# Nanobody side-chain swaps against a bacterial carrier domain

The starting design was a 120-residue nanobody directed at a bacterial carrier domain-containing protein.

Target sequence: MSNSADRLRQAADSEDEIEHVILGHIKADFVADAACELHPETSLEGVVDSTAIMELVVWIEGVFGFTVELDDITPDNFGSVRQLARWIARNTNRKGC

Starting nanobody: QVQLQESGGGLVQPGGSLRLSCAASGSGFAIALAGWYRQDPGKGRELVALIKTRDRIEYAGSVKGRFTISRDNAKNTVYLEMSSLKPEDTAVYYCNAKVFDGLFDREEFWGQGTQVTVSS

Predicted complex (target, then binder):
């Protein structure tokens, strides 16, 4: 395996791996109370507010290598870490040529 | 509540230049999408230029190469540099911004408009 990009792409295609990466990032940057448990199914409303959403979008675009359009930011795609990971997996598989 | 104030319009000769500014004021907002639209009397508003996340930019074909959109996030201000102006660029120019109000709610704001007149 001479291409580390293939390993990163493989990790990004796994929903469980993506979910773990997102969960860690949101916990670190958006959840101030360490006793507050954030689970993959927890609603992101109230966790990510209007000032934080653009920072999250920029982070997603940088880490996963695709563009997030304003119309992509919907309850079905961004409602929870699990939904977000599922959506990201679909977009990295489809657009990661 | 976000308020948009345009400035920089006026009368200019063909081939001239103008710089429009759109200052956003208010509290607790993040701009998701901002841009410039223009409107002739009796017509709908036409997209001129749009600035998106990570400063991704779109232009109407009729202004590409002549107009430049930019923003200064520290000043919450969006600019439109207009050069090589033509009589057909004569219009009222409106600033538009979409801001997040919560995770999934977005509000759209318009300025009052600024007149650009290119005399032939």
């Amino acid at each position: 395996m001479s291409n580390s990009a293939d390993r990163l792409r493989q990790a990004a295609d796994s929903e469980d791996e993506i979910e773990h990466v997102i969960l860690g990032h949101i916990k670190a940057d958006f959840v101030a109370d360490a006793a507050c448990e954030l689970h993959p199914e927890t609603s992101l409303e109230g966790v990510v507010d209007s000032t934080a959403i653009m920072e999250l979008v920029v982070w997603i675009e940088g880490v996963f290598g695709f563009t997030v359009e304003l119309d992509d930011i919907t309850p079905d795609n961004f409602g929870s870490v699990r939904q977000l990971a599922r959506w990201i997996a679909r977009n990295t598989n489809r657009k990661g040529c | 509540q976000v308020q948009l104030q345009e400035s920089g319009g006026g009368l200019v000769q063909p081939g001239g230049s103008l710089r429009l500014s759109c200052a956003a004021s208010g509290s607790g907002f993040a701009i998701a999408l901002a841009g410039w639209y223009r409107q002739d009397p009796g017509k709908g508003r036409e997209l001129v230029a749009l600035i998106k996340t990570r400063d991704r930019i779109e232009y109407a074909g009729s202004v590409k190469g002549r107009f430049t959109i930019s923003r200064d996030n520290a000043k919450n201000t969006v600019y439109l540099e207009m050069s090589s102006l033509k009589p057909e660029d004569t219009a009222v120019y409106y600033c538009n911004a979409k801001v997040f109000d919560g995770l999934f709610d977005r509000e759209e704001f318009w300025g009052q408009g600024t007149q650009v007149t290119v005399s032939s």

Residues are numbered sequentially along each chain, not by an antibody scheme. All structures and binding effects here were computed predictions, and none was measured.

The nanobody sat on a patch of helices and loops. From CDR3, Phe100 and Leu103 covered a largely hydrophobic surface around target Ile53, while Phe104 lay near target Pro75 and Phe78. From CDR2, Lys52 and Arg56 formed salt bridges with target Glu69, and Arg56 also paired with Glu61. Target Leu70 was surrounded by the binder's Ala32, Leu33, Lys98, Phe100 and Arg106.

Every swap was made in the binder. Each variant was built on and compared with the working design, the best so far, which changed only when a variant was kept.

## Thr53Ser/Asp101Pro

The verdict on Thr53Ser/Asp101Pro was reduced predicted binding. Thr53 in CDR2 had rested against target Met54, and Asp101 in CDR3 had only grazed target Ser50. The variant could not be placed reliably. Serine lacks threonine's methyl group and proline restricts the backbone, so either could have contributed.

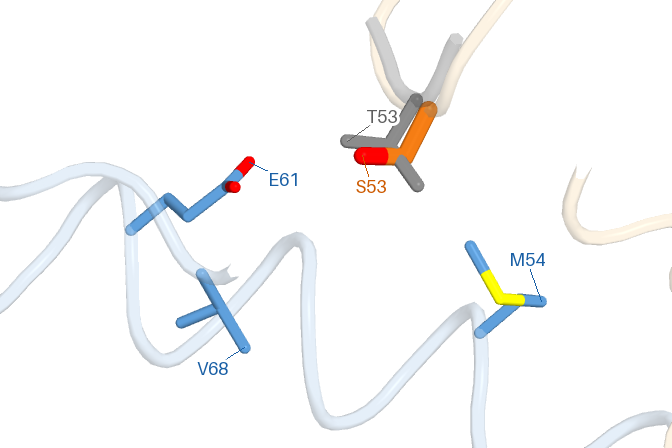
Thr53Ser beside target Met54, Glu61 and Val68, with the old side chain gray, the new one orange and target residues blue. In every panel, a dashed line is a polar contact in that particular model; the discussion ignores those that don't recur across predictions.

## Thr53Asn/Gly102His

Thr53Asn/Gly102His was flagged as making little difference to predicted affinity. Asn53 retained the contact with target Met54 and hydrogen-bonded to Glu61, while His102 in CDR3 skimmed target Ser50 as glycine had. Binder Phe104 gained target Gly79, but binder Leu103 lost target Val48. The gains and losses may have cancelled, and the variant was not kept.

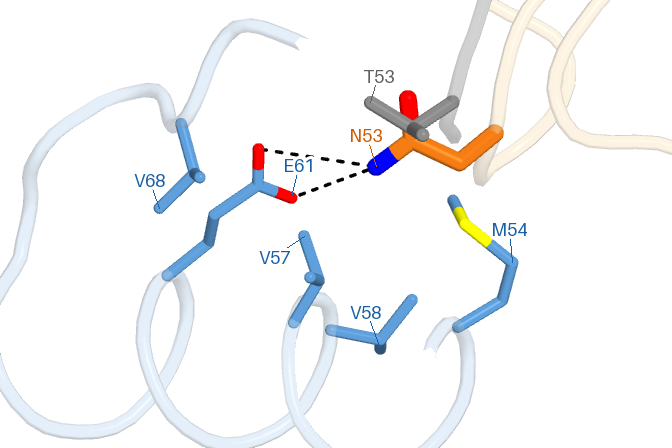
Thr53Asn with target Met54, Val57, Val58, Glu61 and Val68.

## Thr53Ser/Asp55Gly

With Thr53Ser/Asp55Gly in the binder, predicted affinity fell, and no dependable pose emerged. Asp55 in CDR2 had made no consistent target contact, though glycine could have loosened the loop. A second decline with Ser53 suggested that a smaller side chain against target Met54 was unhelpful, but that swap was never isolated.

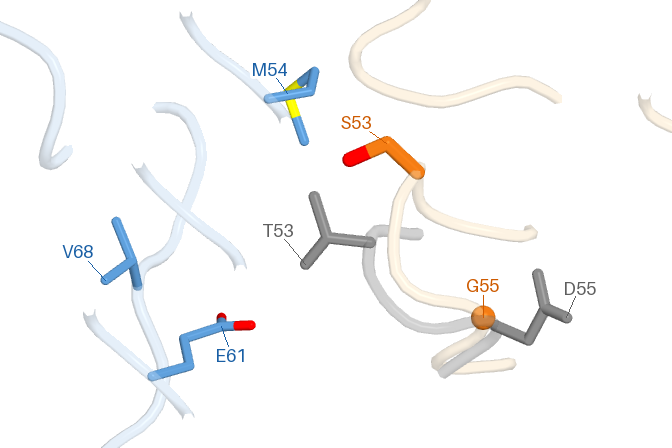
Thr53Ser/Asp55Gly laid onto the earlier design's pose, near target Met54, Glu61 and Val68.

## Phe100His

Phe100His was noted as probably a worse binder in the model. The phenyl ring in CDR3 had nestled among target Ser50, Ile53, Met54, Leu70 and Ile73. With histidine, the binder's position became uncertain. A smaller, polar ring presumably suited these mostly greasy neighbours less well.

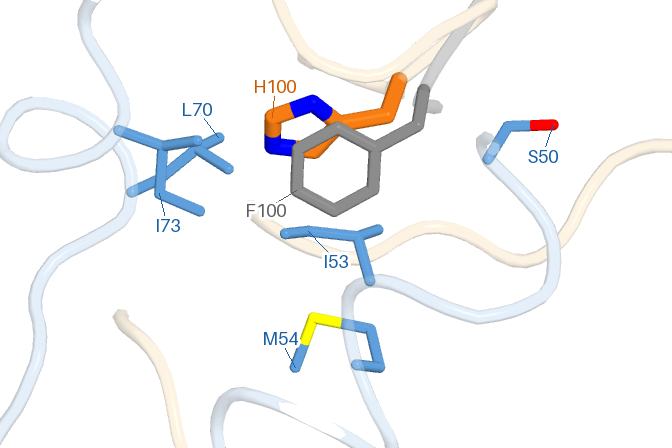
Phe100His among target Ser50, Ile53, Met54, Leu70 and Ile73.

## Phe104Tyr

For Phe104Tyr, the computed verdict was weaker binding. Phe104 had lain against target Glu45, Ile73, Thr74, Pro75 and Phe78, whereas the tyrosine variant had no trustworthy placement. Only a hydroxyl was added, which suggested that the site lacked either room or a hydrogen-bond partner for it.

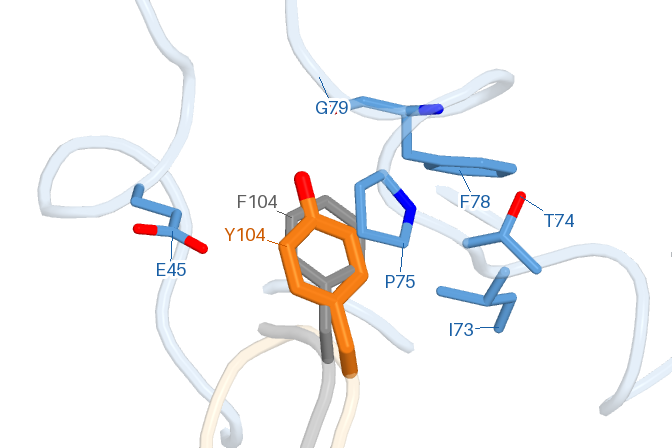
Phe104Tyr with target Glu45, Ile73, Pro75 and Phe78.

## Phe100Met/Leu103Lys

Phe100Met/Leu103Lys raised a flag for a possible loss of predicted affinity. Its pose was unresolved. Methionine replaced the ring beside target Ile53 and Met54 with a flexible chain. Lysine put a charge where leucine had touched target Leu44, Glu45, Val48 and Ile53. Despite the nearby glutamate, covering that charge may have been costly, though the two effects could not be separated.

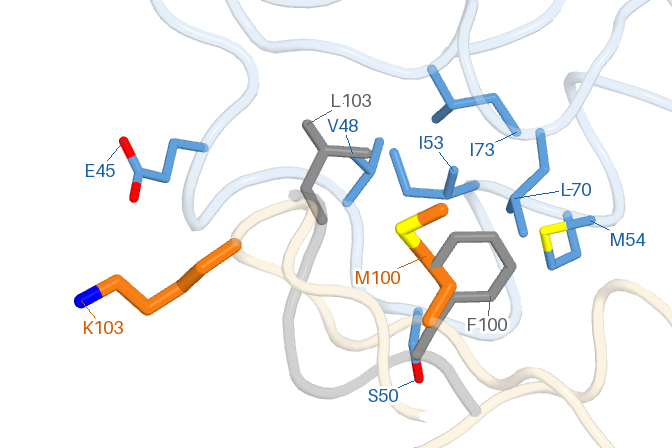
Phe100Met/Leu103Lys with target Glu45, Val48, Ile53, Met54 and Leu70.

## Lys52Thr/Phe100His

Putting Lys52Thr/Phe100His into the binder lowered predicted affinity sharply and left no credible pose. Threonine could not reproduce Lys52's salt bridge with target Glu69. The decline exceeded that of Phe100His alone, so the CDR2 swap appeared to add a cost, at least with position 100 already compromised.

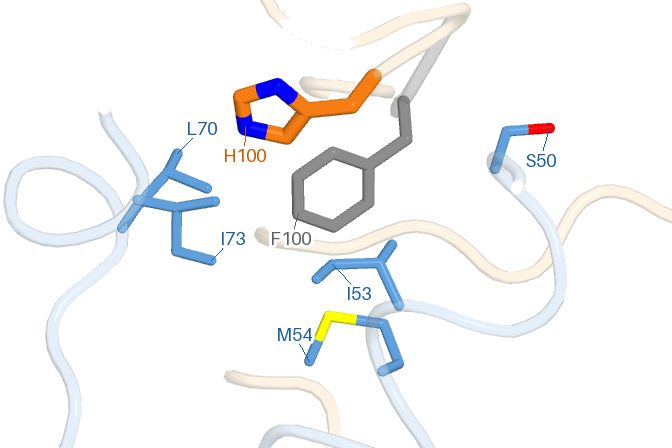
Phe100His, in the variant laid onto the earlier design's pose, among target Ile53, Met54, Leu70 and Ile73.

## Ala32Phe/Lys52Tyr

Ala32Phe/Lys52Tyr went down as probably neutral for predicted binding. Tyr52 gave up the salt bridge with target Glu69 and found no lasting partner. Phe32 in CDR1 reached target Met54 as well as Leu70. The backbone of binder Gly28 gained a hydrogen bond to target Ser50, while binder Leu33 lost Leu70. The bridge thus seemed dispensable here, perhaps offset by the new contacts. The working design stayed unchanged.

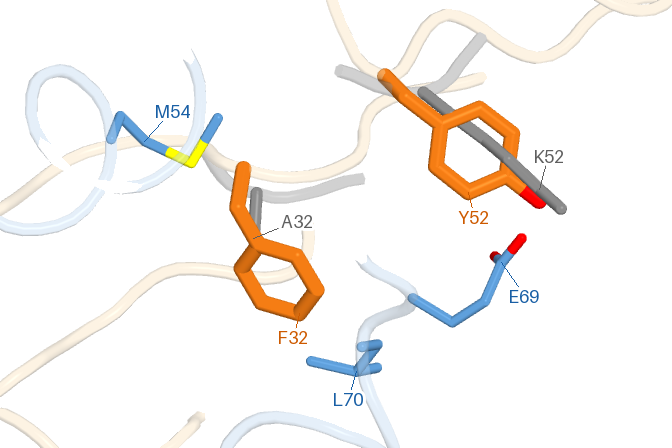
Ala32Phe/Lys52Tyr near target Met54, Glu69 and Leu70.

## Gly102Leu

The verdict on Gly102Leu was much weaker predicted binding, without a settled pose. Glycine had only brushed target Ser50, so lost contacts did not explain the result. Histidine had been tolerated here alongside Asn53, arguing against a strict need for glycine. Leucine's branched, nonpolar shape may have fitted this spot poorly.

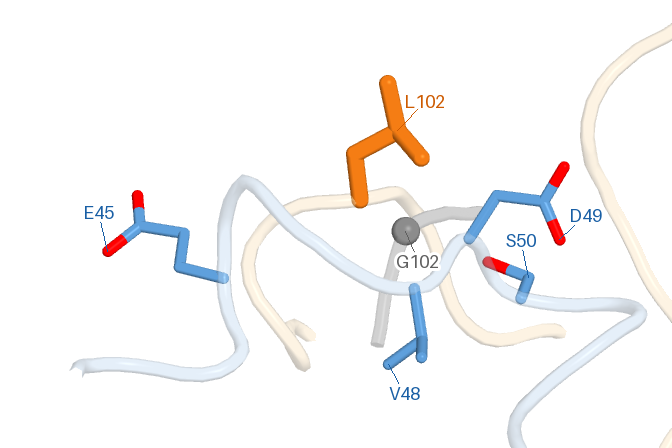
Gly102Leu near target Glu45, Val48, Asp49 and Ser50.

## Leu103Trp/Phe104Thr

Leu103Trp/Phe104Thr was flagged for a drop in predicted affinity, and its docking was uncertain. Tryptophan added bulk where leucine had met target Leu44, Val48 and Ile53. Threonine removed the ring beside target Pro75 and Phe78. Crowding at one site or underfilling at the other could have been responsible.

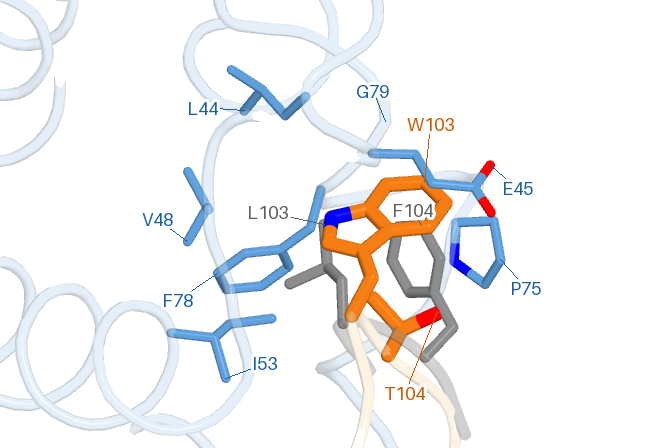
Leu103Trp/Phe104Thr with target Leu44, Val48, Ile53, Pro75 and Phe78.

## Arg56Glu/Phe104Leu

When Arg56Glu/Phe104Leu went in, predicted affinity fell steeply. No reliable complex was obtained. Arg56 had bridged target Glu61 and Glu69, touched Thr67 and hydrogen-bonded to the Val68 backbone. Glutamate would likely be repelled by those acids. Leucine also offered less surface than Phe104 to the target's Pro75 region, so the loss could not be assigned to one swap.

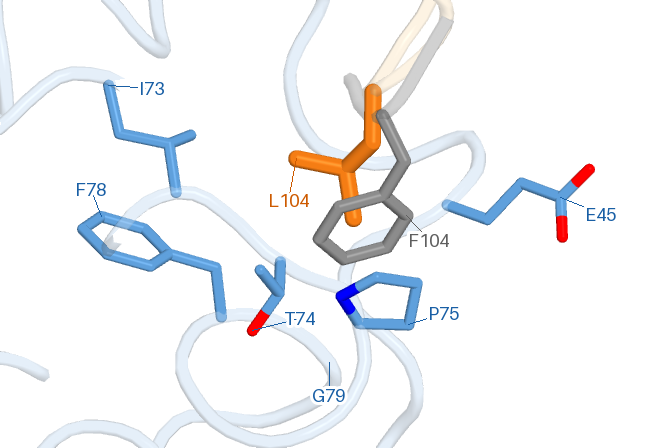
Phe104Leu with target Glu45, Ile73, Pro75 and Phe78.

## Phe100Ile

Phe100Ile was logged as probably leaving predicted binding unchanged. Isoleucine held target Ile53, Met54 and Leu70 but no longer reached Ser50 or Ile73. Binder Ala30 picked up Ser50, while binder Thr53 lost Met54 and Arg56 lost target Thr67 and its bond to the Val68 backbone. A sizeable hydrophobe apparently sufficed without being aromatic. The working design retained Phe100.

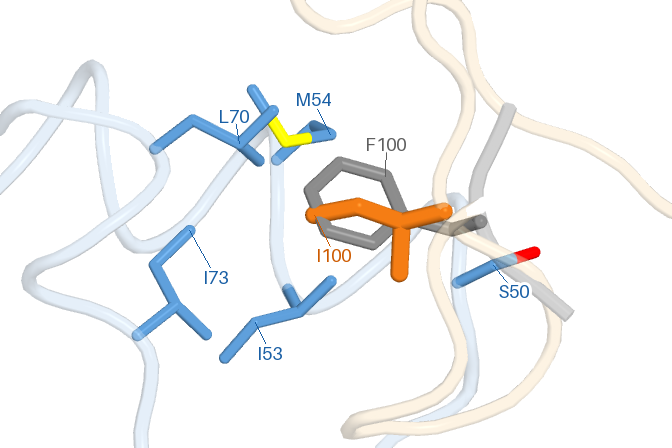
Phe100Ile among target Ser50, Ile53, Met54, Leu70 and Ile73.

## Phe104Val

For Phe104Val, the verdict was a large reduction in predicted binding. The model could not seat this variant with confidence. Valine was probably too short to span the target surface from Glu45 to Pro75 and Phe78. Together with the tyrosine result, this pointed to a need for both size and a nonpolar tip.

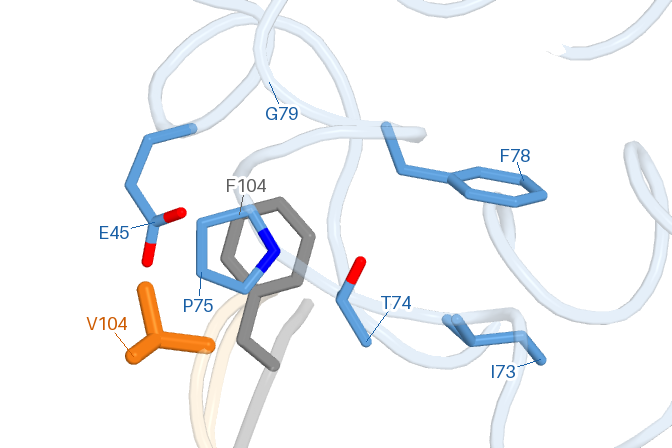
Phe104Val with target Glu45, Ile73, Pro75 and Phe78.

## Ala30His/Arg54Lys

The flag on Ala30His/Arg54Lys was lower predicted affinity, with no clear binding position. Ala30 in CDR1 had lightly touched target Ser50 and Thr51, where histidine might not fit. Arg54 in CDR2 had lain along target Val58 and Glu61, and lysine preserved its charge but not its broad, flat end. Either change might have mattered.

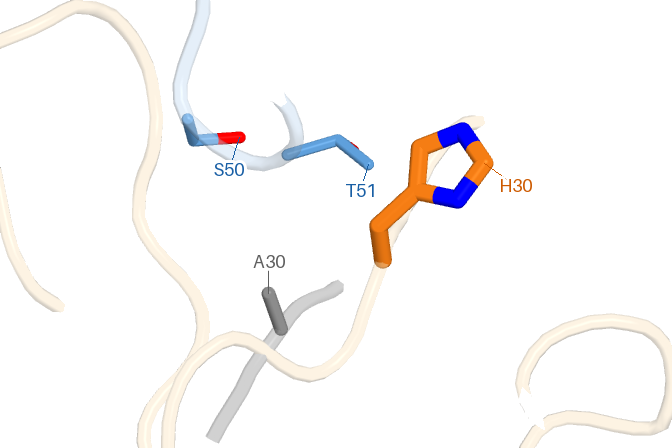
Ala30His beside target Ser50 and Thr51.

## Phe100Ala

With Phe100Ala in place, predicted affinity declined and the pose became unreliable. A lone methyl presumably left the space between target Ile53, Met54 and Leu70 unfilled. This agreed with isoleucine being tolerated there while polar histidine was not.

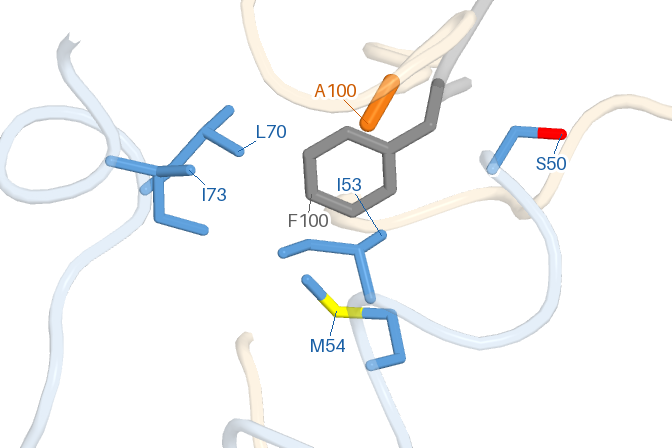
Phe100Ala among target Ser50, Ile53, Met54, Leu70 and Ile73.

## Phe104Gly/Arg106Ser

Phe104Gly/Arg106Ser was annotated as probably a far worse binder, and the prediction offered no firm pose. Glycine removed the side chain facing target Pro75 and Phe78. Serine was likely too short to replace Arg106 in CDR3, which had leaned on target Leu70 and hydrogen-bonded to its backbone. Since shrinking position 104 alone had been very costly, Arg106's share remained unknown.

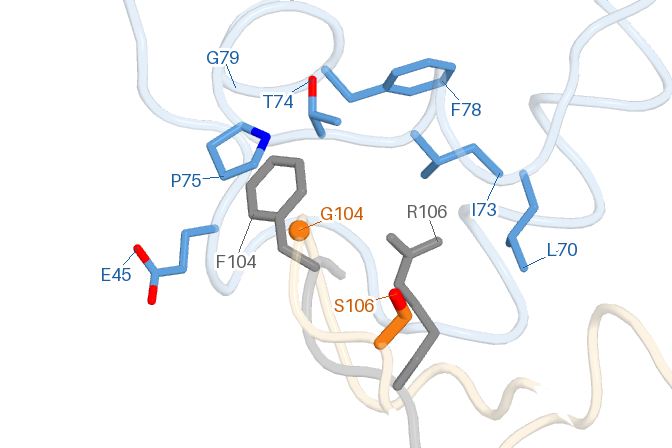
Phe104Gly/Arg106Ser with target Leu70, Ile73, Pro75 and Phe78.

## Thr53Glu/Arg56Lys

The modelled verdict on Thr53Glu/Arg56Lys was reduced binding, with the placement left in doubt. Glu53 brought a negative charge to the contact with target Met54, close to Glu61. Lys56 stayed positive but may not have matched arginine's ability to engage target Glu61, Glu69 and the Val68 backbone together. Neither explanation was tested separately.

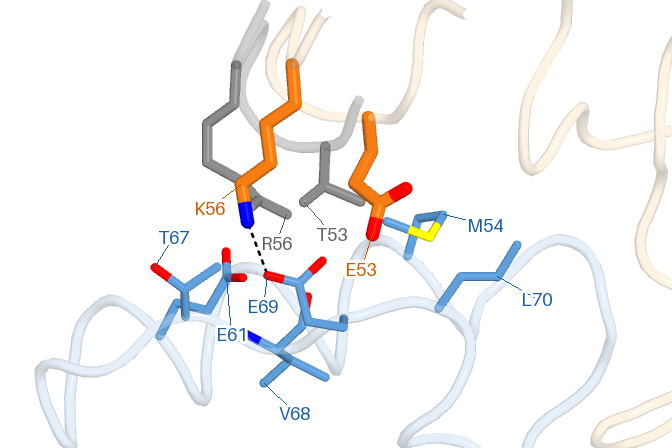
Thr53Glu/Arg56Lys with target Met54, Glu61, Val68 and Glu69.

## Asp101Leu

Asp101Leu was flagged for a gain in predicted affinity. Like aspartate, leucine made only glancing contact with target Ser50. The backbone of binder Gly28 gained a hydrogen bond to Ser50, while binder Arg56 and Arg106 lost theirs to the backbones of target Val68 and Leu70, respectively.

These contacts did not readily explain the gain. Removing a negative charge near an acidic target may have helped, although proline here, paired with Ser53, had brought no benefit. The variant was kept as the working design.

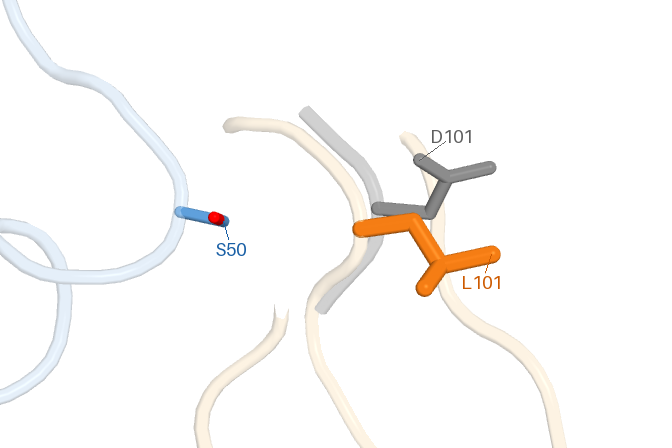
Asp101Leu beside target Ser50.

## Leu33Gln/Thr53Leu

When Leu33Gln/Thr53Leu was added to the Leu101 design, predicted affinity rose. In that design, Thr53 had touched target Met54 and hydrogen-bonded to Glu61. Leu53 gave up the bond but contacted target Met54, Val57, Val68 and Glu69. Binder Arg54 gained target Met54 and Val57, and Arg56 recovered its bond to the Val68 backbone. In CDR1, Gln33 only skimmed target Leu70, which leucine had pressed against.

Fuller hydrophobic packing by CDR2 was a plausible cause, but neither swap was tried alone. Both were kept.

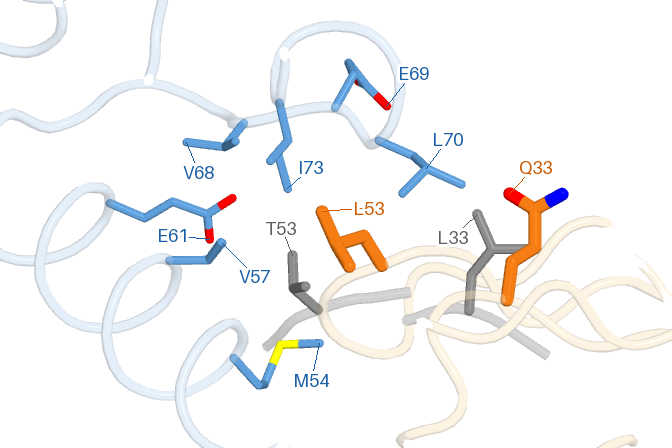
Leu33Gln/Thr53Leu with target Met54, Val57, Glu61, Val68, Glu69 and Leu70.

## The resulting design

The best design overall carried Leu33Gln/Thr53Leu/Asp101Leu. It was predicted to bind far better than the start, with moderate confidence in the modelled interface.

Final nanobody: QVQLQESGGGLVQPGGSLRLSCAASGSGFAIAQAGWYRQDPGKGRELVALIKLRDRIEYAGSVKGRFTISRDNAKNTVYLEMSSLKPEDTAVYYCNAKVFLGLFDREEFWGQGTQVTVSS

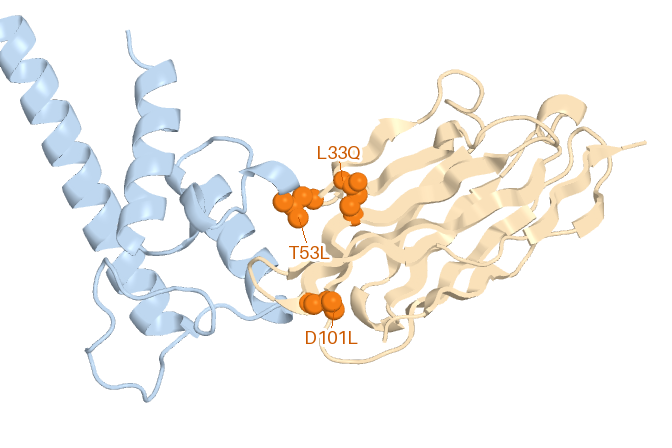
The final complex, with the target pale blue, the binder pale orange and side chains that differ from the start as orange spheres.

## What this target wants from a binder

The predictions favored a hydrophobic CDR3 core. Binder position 104 did best as phenylalanine against target Ile73, Pro75 and Phe78, and every variant replacing it fared worse. Position 100 needed a substantial nonpolar side chain, phenylalanine or isoleucine, near target Ile53 and Leu70. Leu103 covered target Leu44, Val48 and Ile53, though its replacements were tested only in pairs. Leucine was preferred to aspartate at binder position 101.

In CDR2, the favored arrangement put Leu53, introduced together with Gln33, against target Met54, Val57 and Val68. Binder Arg54, Arg56 and Lys52 faced the target's Glu61 and Glu69, although Lys52 was replaceable in one combination. Binder Ala32 and Arg106 flanked target Leu70.

The predictions argued against shrinking or hydroxylating Phe104, against histidine or alanine at binder position 100, and against leucine at 102. Less certainly, because the evidence came from paired swaps, they also disfavored serine at binder position 53, acidic residues at 53 or 56, and lysine in place of the CDR2 arginines.